Mutations in an antibody Fv modelled against a bacterial Rieske protein

The target was a bacterial Rieske 2Fe-2S domain-containing protein.

Target sequence: MGKSRENKRKPPREGRTITVGRAESVPVGRGATVKMKDGSEIALFNVGGQFHAIENFCPHKGYPIADSRLYGNIVECEHHGWRFDVRNGECYTKAGCSLERFDVAIEDGWIRITI

Starting Fv, with VH and VL each numbered sequentially: VH: QVQLQQSGAELVRAGSSVKMSCKASGYDFTEHYMNWVKQRPGQGLEWIGYIFPGSLSISYNEKFKGKTTLTVDRSSSTAYMQLRSLTSEDAAVYFCARLAYGLYIKTKYNTYSWGQGTTLTVSS VL: DIQMTQTTSSLSASLGDRVTISCRASQDLDVPFNWYQQKPDGTVKLLIYYDDDLESGVPSRFSGSGSGTDYSLTISNLEHEDIATYFCQQSDESQITFGGGTKLEIK

Structure prediction before any mutation:
């Protein structure tokens, strides 16, 4: 699997688990940006106490989606209404435009993401 | 809205123990770490440890392990710190605090707060 | 063990000045730096989190910057209310470390 150095919006795949922060930092029904010091990002969503992580980059125009409206498991990009299932990154608006998802675990209140 | 109200000043004899309190309000006490910080007169801040009231998970600065016991009472939303075997080196102001603890999550949903401090004086 | 060093313990400046307070971590854990202000009455407030984000209610004349192990707090256009001691702080999931503090006095 090759890395895309041109897309600096997501972390390169390394197969390691990182601790990104506290579960209480993201209220139920909300998203937040996970932003590493190298500038890479992941969109993190709290759906009913369960956490999901996908790319923070709408493929239509490149807008971030972490702060977009969340309807159950569906996030809707605020610019053109593209819809993604936060559980798996599936795009409901256009075939072939799905977002990469990242495994998320909660351990003793800590959010861990595998990149 | 978040408030951490600490117990009053203490004057305690060397060799004995003291237990001070920190009552939290304005947030879900069980969902946030409670930290304790020491500041001797004219000195900087020294982290003592934290307790997570939801799971009772505790981490101590190694310097304070054996000196300090952290506990909580979830029903009263109160954190406690006990110091044992007091010496003049323990005379300080002690703070409870919700510290910035977000590693990578950039959010404006958290609030951070410090208690007003509890002054401990140790007599010989 | 992470040690946080603020080499300047005391700093004196004039109203309207721009000052920079430095902080160095002993190793790069790739975690954010935070900055706290302690007023002369002893009260402590968070100023800056995640290297450069201002806490709510903090004036924009405060800014954070840095990378790796070297970080700075900059205060522009100093005001009387900025008389305080400033501490950097870093944490991982189990330990929290403060710098030694930099006391700012204004003529």
């Amino acid at each position: 699997m090759g890395k895309s150095r041109e897309n600096k919006r997501k972390p390169p795949r390394e197969g390691r688990t990182i601790t990104v922060g506290r579960a209480e930092s993201v209220p139920v029904g909300r998203g937040a940006t996970v932003k590493m010091k190298d500038g890479s990002e992941i969109a993190l969503f709290n759906v009913g106490g369960q956490f999901h992580a996908i790319e923070n980059f709408c493929p239509h125009k490149g807008y971030p989606i972490a702060d977009s409206r969340l309807y159950g498991n569906i996030v809707e990009c605020e610019h053109h209404g593209w819809r993604f299932d936060v559980r798996n990154g599936e795009c409901y608006t256009k075939a072939g435009c799905s977002l990469e998802r990242f495994d998320v675990a909660i351990e003793d209140g800590w959010i861990r993401i595998t990149i | 809205q978040v408030q951490l109200q600490q117990s009053g000043a203490e004057l305690v004899r060397a060799g004995s123990s003291v237990k001070m309190s920190c009552k939290a309000s304005g947030y879900d006490f069980t969902e946030h770490y409670m930290n304790w910080v020491k500041q001797r007169p004219g000195q900087g801040l020294e982290w003592i440890g934290y307790i997570f009231p939801g799971s009772l998970s505790i981490s101590y600065n190694e310097k304070f392990k054996g000196k300090t016991t952290l506990t909580v009472d979830r029903s009263s939303s109160t954190a406690y710190m006990q110091l044992r075997s007091l010496t003049s080196e323990d005379a300080a102001v002690y703070f409870c605090a919700r510290l910035a603890y977000g590693l990578y999550i950039k959010t404006k949903y958290n609030t951070y707060s410090w208690g007003q401090g509890t002054t401990l004086t140790v007599s010989s | 063990d992470i040690q946080m060093t603020q080499t300047t313990s005391s700093l004196s400046a004039s109203l309207g000045d721009r000052v920079t307070i430095s902080c160095r971590a002993s190793q790069d854990l790739d975690v954010p730096f935070n900055w706290y202000q302690q007023k002369p009455d002893g009260t402590v407030k968070l100023l800056i989190y995640y290297d450069d984000d201002l806490e709510s209610g903090v004036p924009s004349r405060f800014s954070g910057s840095g990378s790796g192990t070297d970080y700075s707090l900059t205060i522009s256009n100093l005001e009387h209310e900025d008389i305080a001691t400033y501490f950097c702080q870093q944490s991982d999931e189990s330990q929290i470390t403060f710098g030694g503090g930099t006391k700012l006095e204004i003529k």

All structures and binding outcomes described here were computed predictions, and none was measured experimentally.

The first design, VL E93V, was predicted to weaken binding relative to the starting Fv, which remained the incumbent. In CDR-L3, the glutamate had formed a salt bridge with target R112 and rested against target W110. The shorter valine lost the bridge and only grazed the tryptophan, and either loss could have contributed.

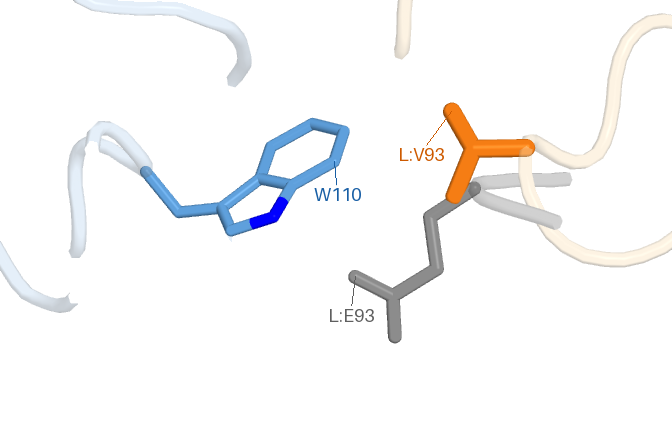
VL E93V beside target W110, with the old binder superimposed on the new pose (old side chain gray, new side chain orange, target residues blue). The close-ups each come from a single predicted structure, whose polar contacts are dashed; some don't hold up in repeat predictions, and the text doesn't count them.

VH I105Q was predicted to weaken binding greatly. This CDR-H3 isoleucine had lain against target V20, G21, V26 and L44, with a backbone hydrogen bond to V20. The variant could not be placed reliably on the target, so its contacts were unknown, but a polar amide probably suited this hydrophobic patch poorly.

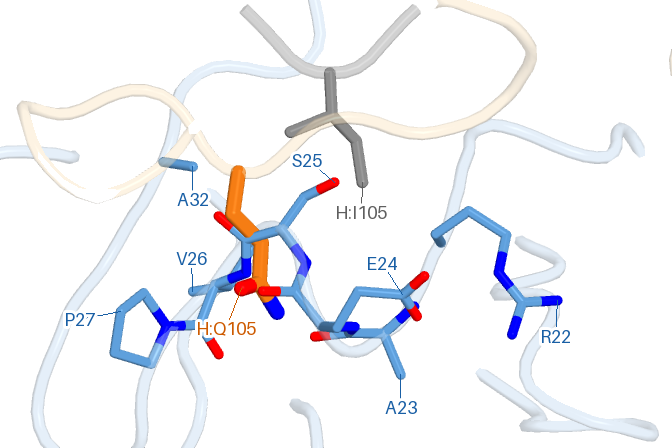
VH I105Q superimposed on the earlier pose, with target R22 through P27 and A32.

VH T107F was predicted to strengthen binding and gave a new incumbent. The CDR-H3 threonine had touched target S25 and hydrogen-bonded to its backbone. Phenylalanine gave up that bond but reached across target S25, V26 and A32, suggesting that covering nonpolar surface was worth more here. Elsewhere, VH E31 gained a salt bridge with target R30.

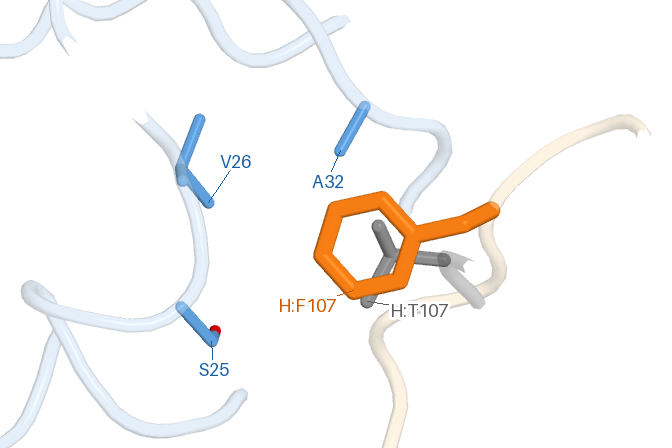
VH T107F with target S25, V26 and A32.

VL E93K left predicted binding about the same and was not kept. Lysine lost the glutamate's salt bridge with target R112 and hydrogen bond to target T19, yet still lay against T19 and W110. Compared with the earlier valine, this suggested that a side chain long enough to pack mattered more than its charge.

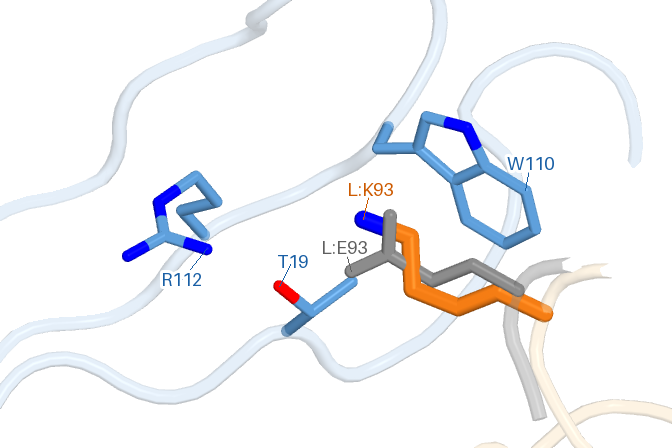
VL E93K with target T19, W110 and R112.

The next mutation, VL P32F, was predicted to strengthen binding and was carried forward. The CDR-L1 proline had scarcely reached target K37, whereas phenylalanine spread along target K35, M36 and K37. Lysines have long hydrocarbon stems beneath their charged tips, which plausibly offered the ring a good packing surface.

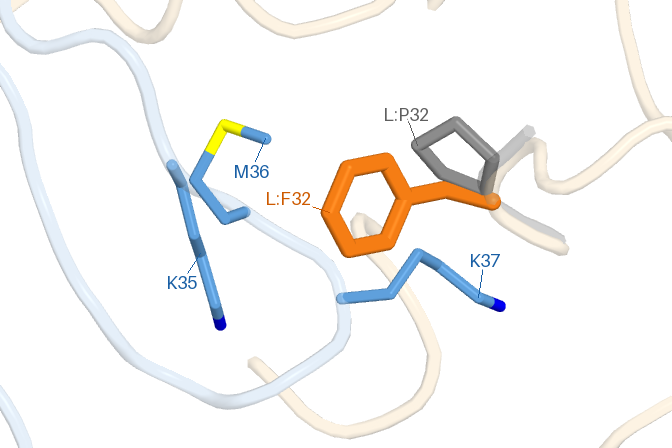
VL P32F with target K35, M36 and K37.

With VH L103S, binding was predicted to weaken. The CDR-H3 leucine had sat against target V20 and W110, but serine retained only a marginal contact with V20. The small, polar side chain presumably left this hydrophobic surface poorly covered.

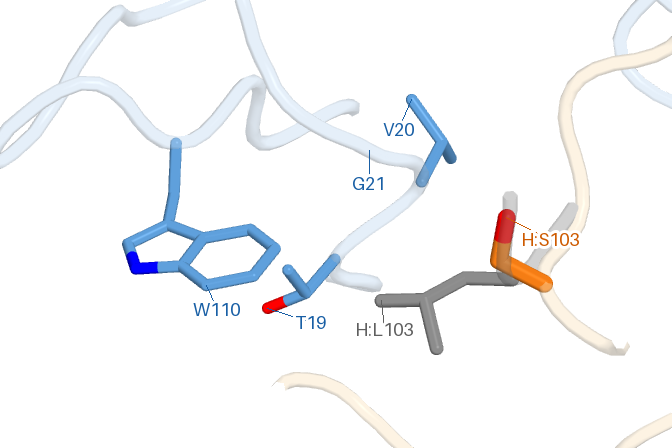
VH L103S with target T19, V20, G21 and W110.

At the neighbouring position, VH Y104L was predicted to strengthen binding, and this design became the incumbent. Leucine preserved the backbone hydrogen bonds to target V20 and K35 and the packing against V20, while shedding the tyrosine's contacts with target I18 and M36. It may have fitted more easily, but the contacts alone did not explain the gain.

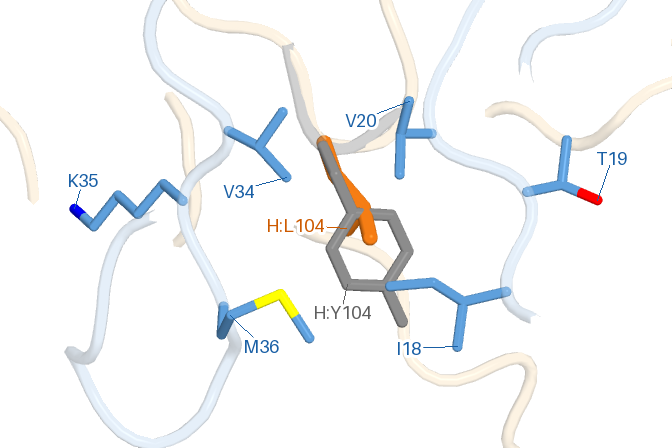
VH Y104L with target I18, V20, K35 and M36.

VL V31T made no appreciable difference to predicted binding, and valine was retained. Both residues hydrogen-bonded to target K37 through the CDR-L1 backbone, which probably explained why a side chain of similar shape was tolerated.

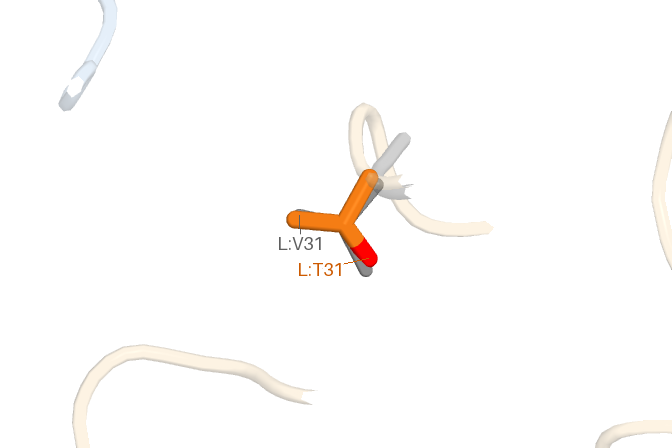
VL V31T, with no target residue near enough to be drawn.

VL D51K was predicted to weaken binding sharply. The CDR-L2 aspartate had formed a salt bridge with target K37, which the new lysine hardly contacted. The pose also shifted, and the backbone hydrogen bonds to target V20 and K35 passed from VH L104 to VH L103. Replacing attraction with repulsion thus appeared to disturb even the alignment of CDR-H3.

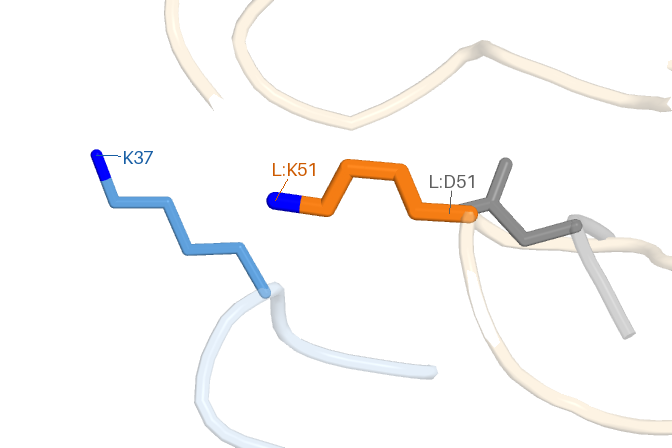
VL D51K with target K37.

Predicted binding was essentially unchanged by VH Y101P, which was not adopted. In the incumbent, this CDR-H3 tyrosine only brushed target R22 and W110, and proline made similarly faint contact with those residues and target G21. The position seemed to contribute little in this background.

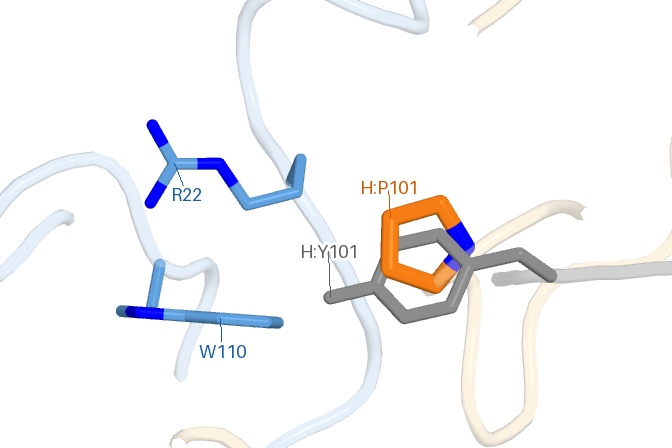
VH Y101P with target R22 and W110.

VH L104I was predicted to weaken binding. Isoleucine lay against target V20 and G21 and kept the leucine's backbone hydrogen bond to V20, but lost the bond to target K35. On either side, VH L103 lost contact with target W110, and VH I105 lost its backbone bond to target V20. Branching at the beta carbon, absent from both leucine and tyrosine, may have distorted the loop's pairing with the target strands.

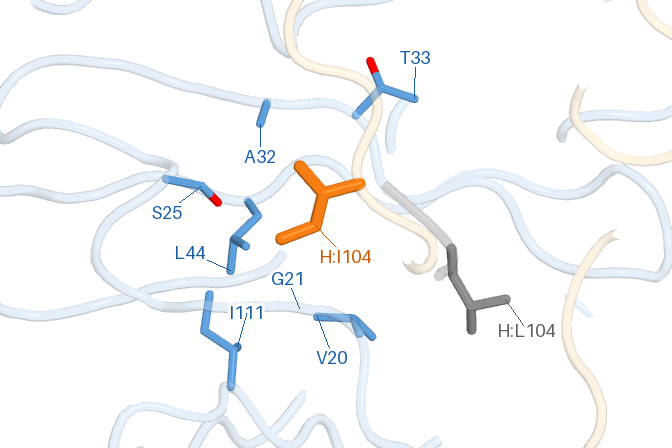
VH L104I with target V20, G21, T33 and nearby residues, the old binder superimposed on the new pose.

The double mutation VH Y33D/S55R was predicted to weaken binding. In CDR-H1, tyrosine had packed against and hydrogen-bonded to target R22 and E24, whereas aspartate placed a negative charge near E24. In CDR-H2, arginine lost the serine's hydrogen bond to target E24 and found no stable partner. Repulsion from the aspartate was a plausible cause, but neither mutation was tested alone.

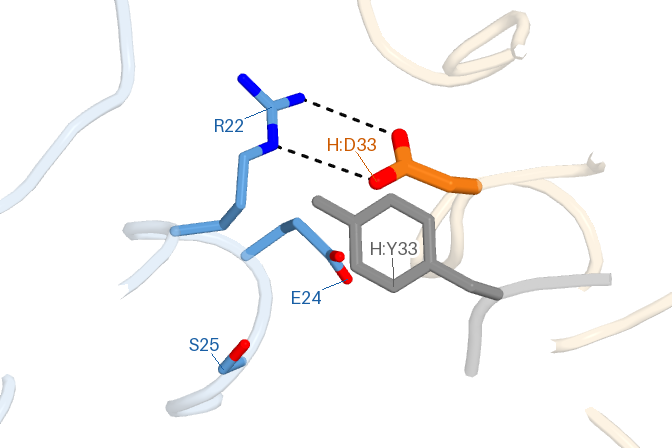
VH Y33D with target R22, E24 and S25.

VH S57T/VL E55Y was predicted to strengthen binding, and both mutations entered the incumbent. The CDR-H2 threonine lost the serine's hydrogen bond to target E24 and only skimmed target R22 and E24. At VL 55, in CDR-L2, neither residue made lasting contact with the target. Elsewhere, VH I105 gained contact with target V26 and VH F107 with target P27, while VH K106 packed along target K35 without the earlier close approach of their charges. The benefit may therefore have been indirect, and it could not be assigned to either mutation.

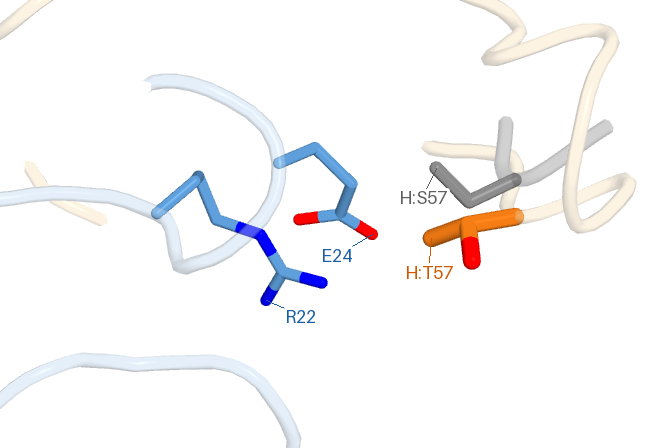
VH S57T with target R22 and E24.

For VL F32Q, the prediction was weaker binding. Phenylalanine had rested on target K35 and K37, while glutamine made no persistent contact. New polar contacts from VL Y50 and VL D52 to target K35 apparently did not compensate. Like the original proline, glutamine pointed to the value of a broad nonpolar face here.

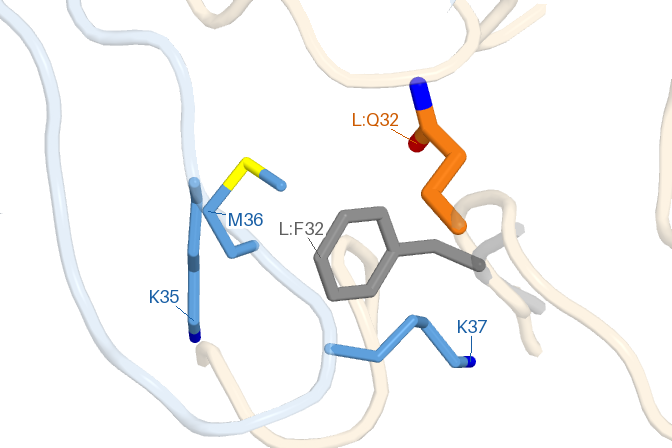
VL F32Q with target K35, M36 and K37.

VH L103S, tried again on the updated incumbent, was predicted to weaken binding greatly. Leucine now covered target V20, G21 and W110, whereas serine just reached V20 and G21. The losses in both backgrounds supported a need for hydrophobic bulk.

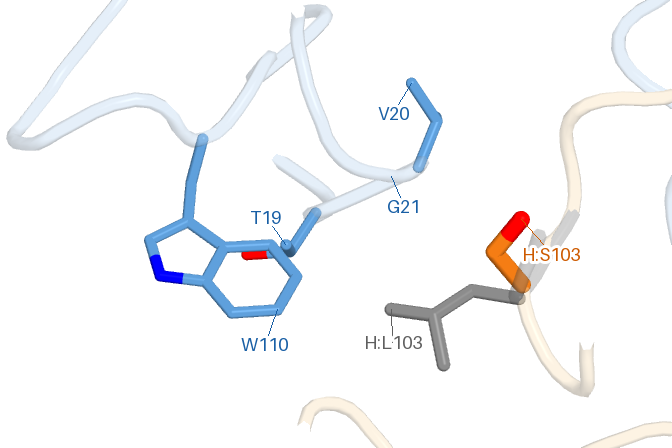
VH L103S in the later background, with target T19, V20, G21 and W110.

VH T57R had little effect on predicted binding, and threonine stayed. Where threonine had made only glancing contact, arginine packed against target R22 but also brought like charges together. The effects may have cancelled.

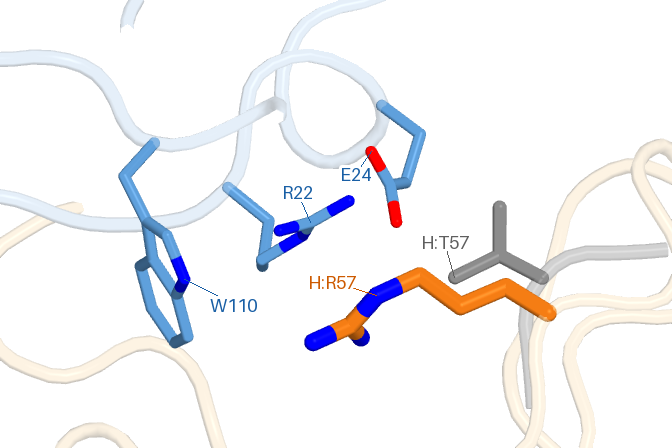
VH T57R with target R22, E24 and W110.

The best design overall carried VH S57T/Y104L/T107F and VL P32F/E55Y. It was predicted to bind far more strongly than the starting Fv, and its interface was modelled with confidence.

Final sequence: VH: QVQLQQSGAELVRAGSSVKMSCKASGYDFTEHYMNWVKQRPGQGLEWIGYIFPGSLTISYNEKFKGKTTLTVDRSSSTAYMQLRSLTSEDAAVYFCARLAYGLLIKFKYNTYSWGQGTTLTVSS VL: DIQMTQTTSSLSASLGDRVTISCRASQDLDVFFNWYQQKPDGTVKLLIYYDDDLYSGVPSRFSGSGSGTDYSLTISNLEHEDIATYFCQQSDESQITFGGGTKLEIK

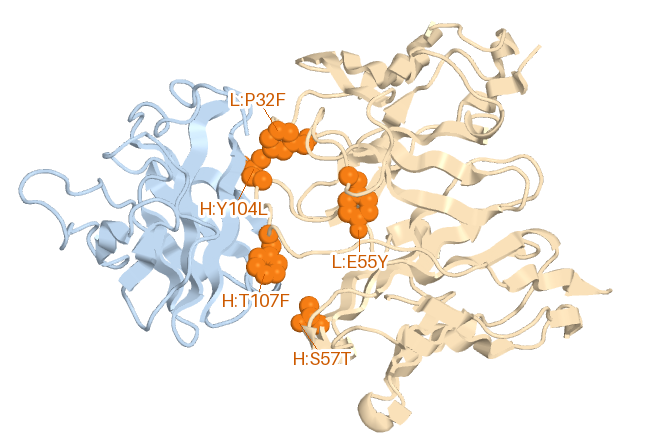
The final complex, with the target pale blue, the binder pale orange and the side chains that differed from the start shown as orange spheres.

Taken together, the predictions favored a binder whose CDR-H3 backbone, at VH 104 to 106, paired with target V20, T33 and K35 amid hydrophobic side chains. These were leucine at VH 103 against target V20 and W110, leucine rather than tyrosine or isoleucine at VH 104, isoleucine at VH 105 toward target V26 and L44, and phenylalanine at VH 107 near target P27 and A32. Around target K35 and K37, they favored an aromatic ring at VL 32 and an acidic residue at VL 51. A long side chain of either charge served at VL 93, and tyrosine at VH 33 appeared worth keeping against target R22 and E24, although it was changed only in a double mutation. The predictions argued against polar replacements at VH 103, VH 105 and VL 32, beta branching at VH 104, valine at VL 93, and a positive charge at VL 51 facing target K37.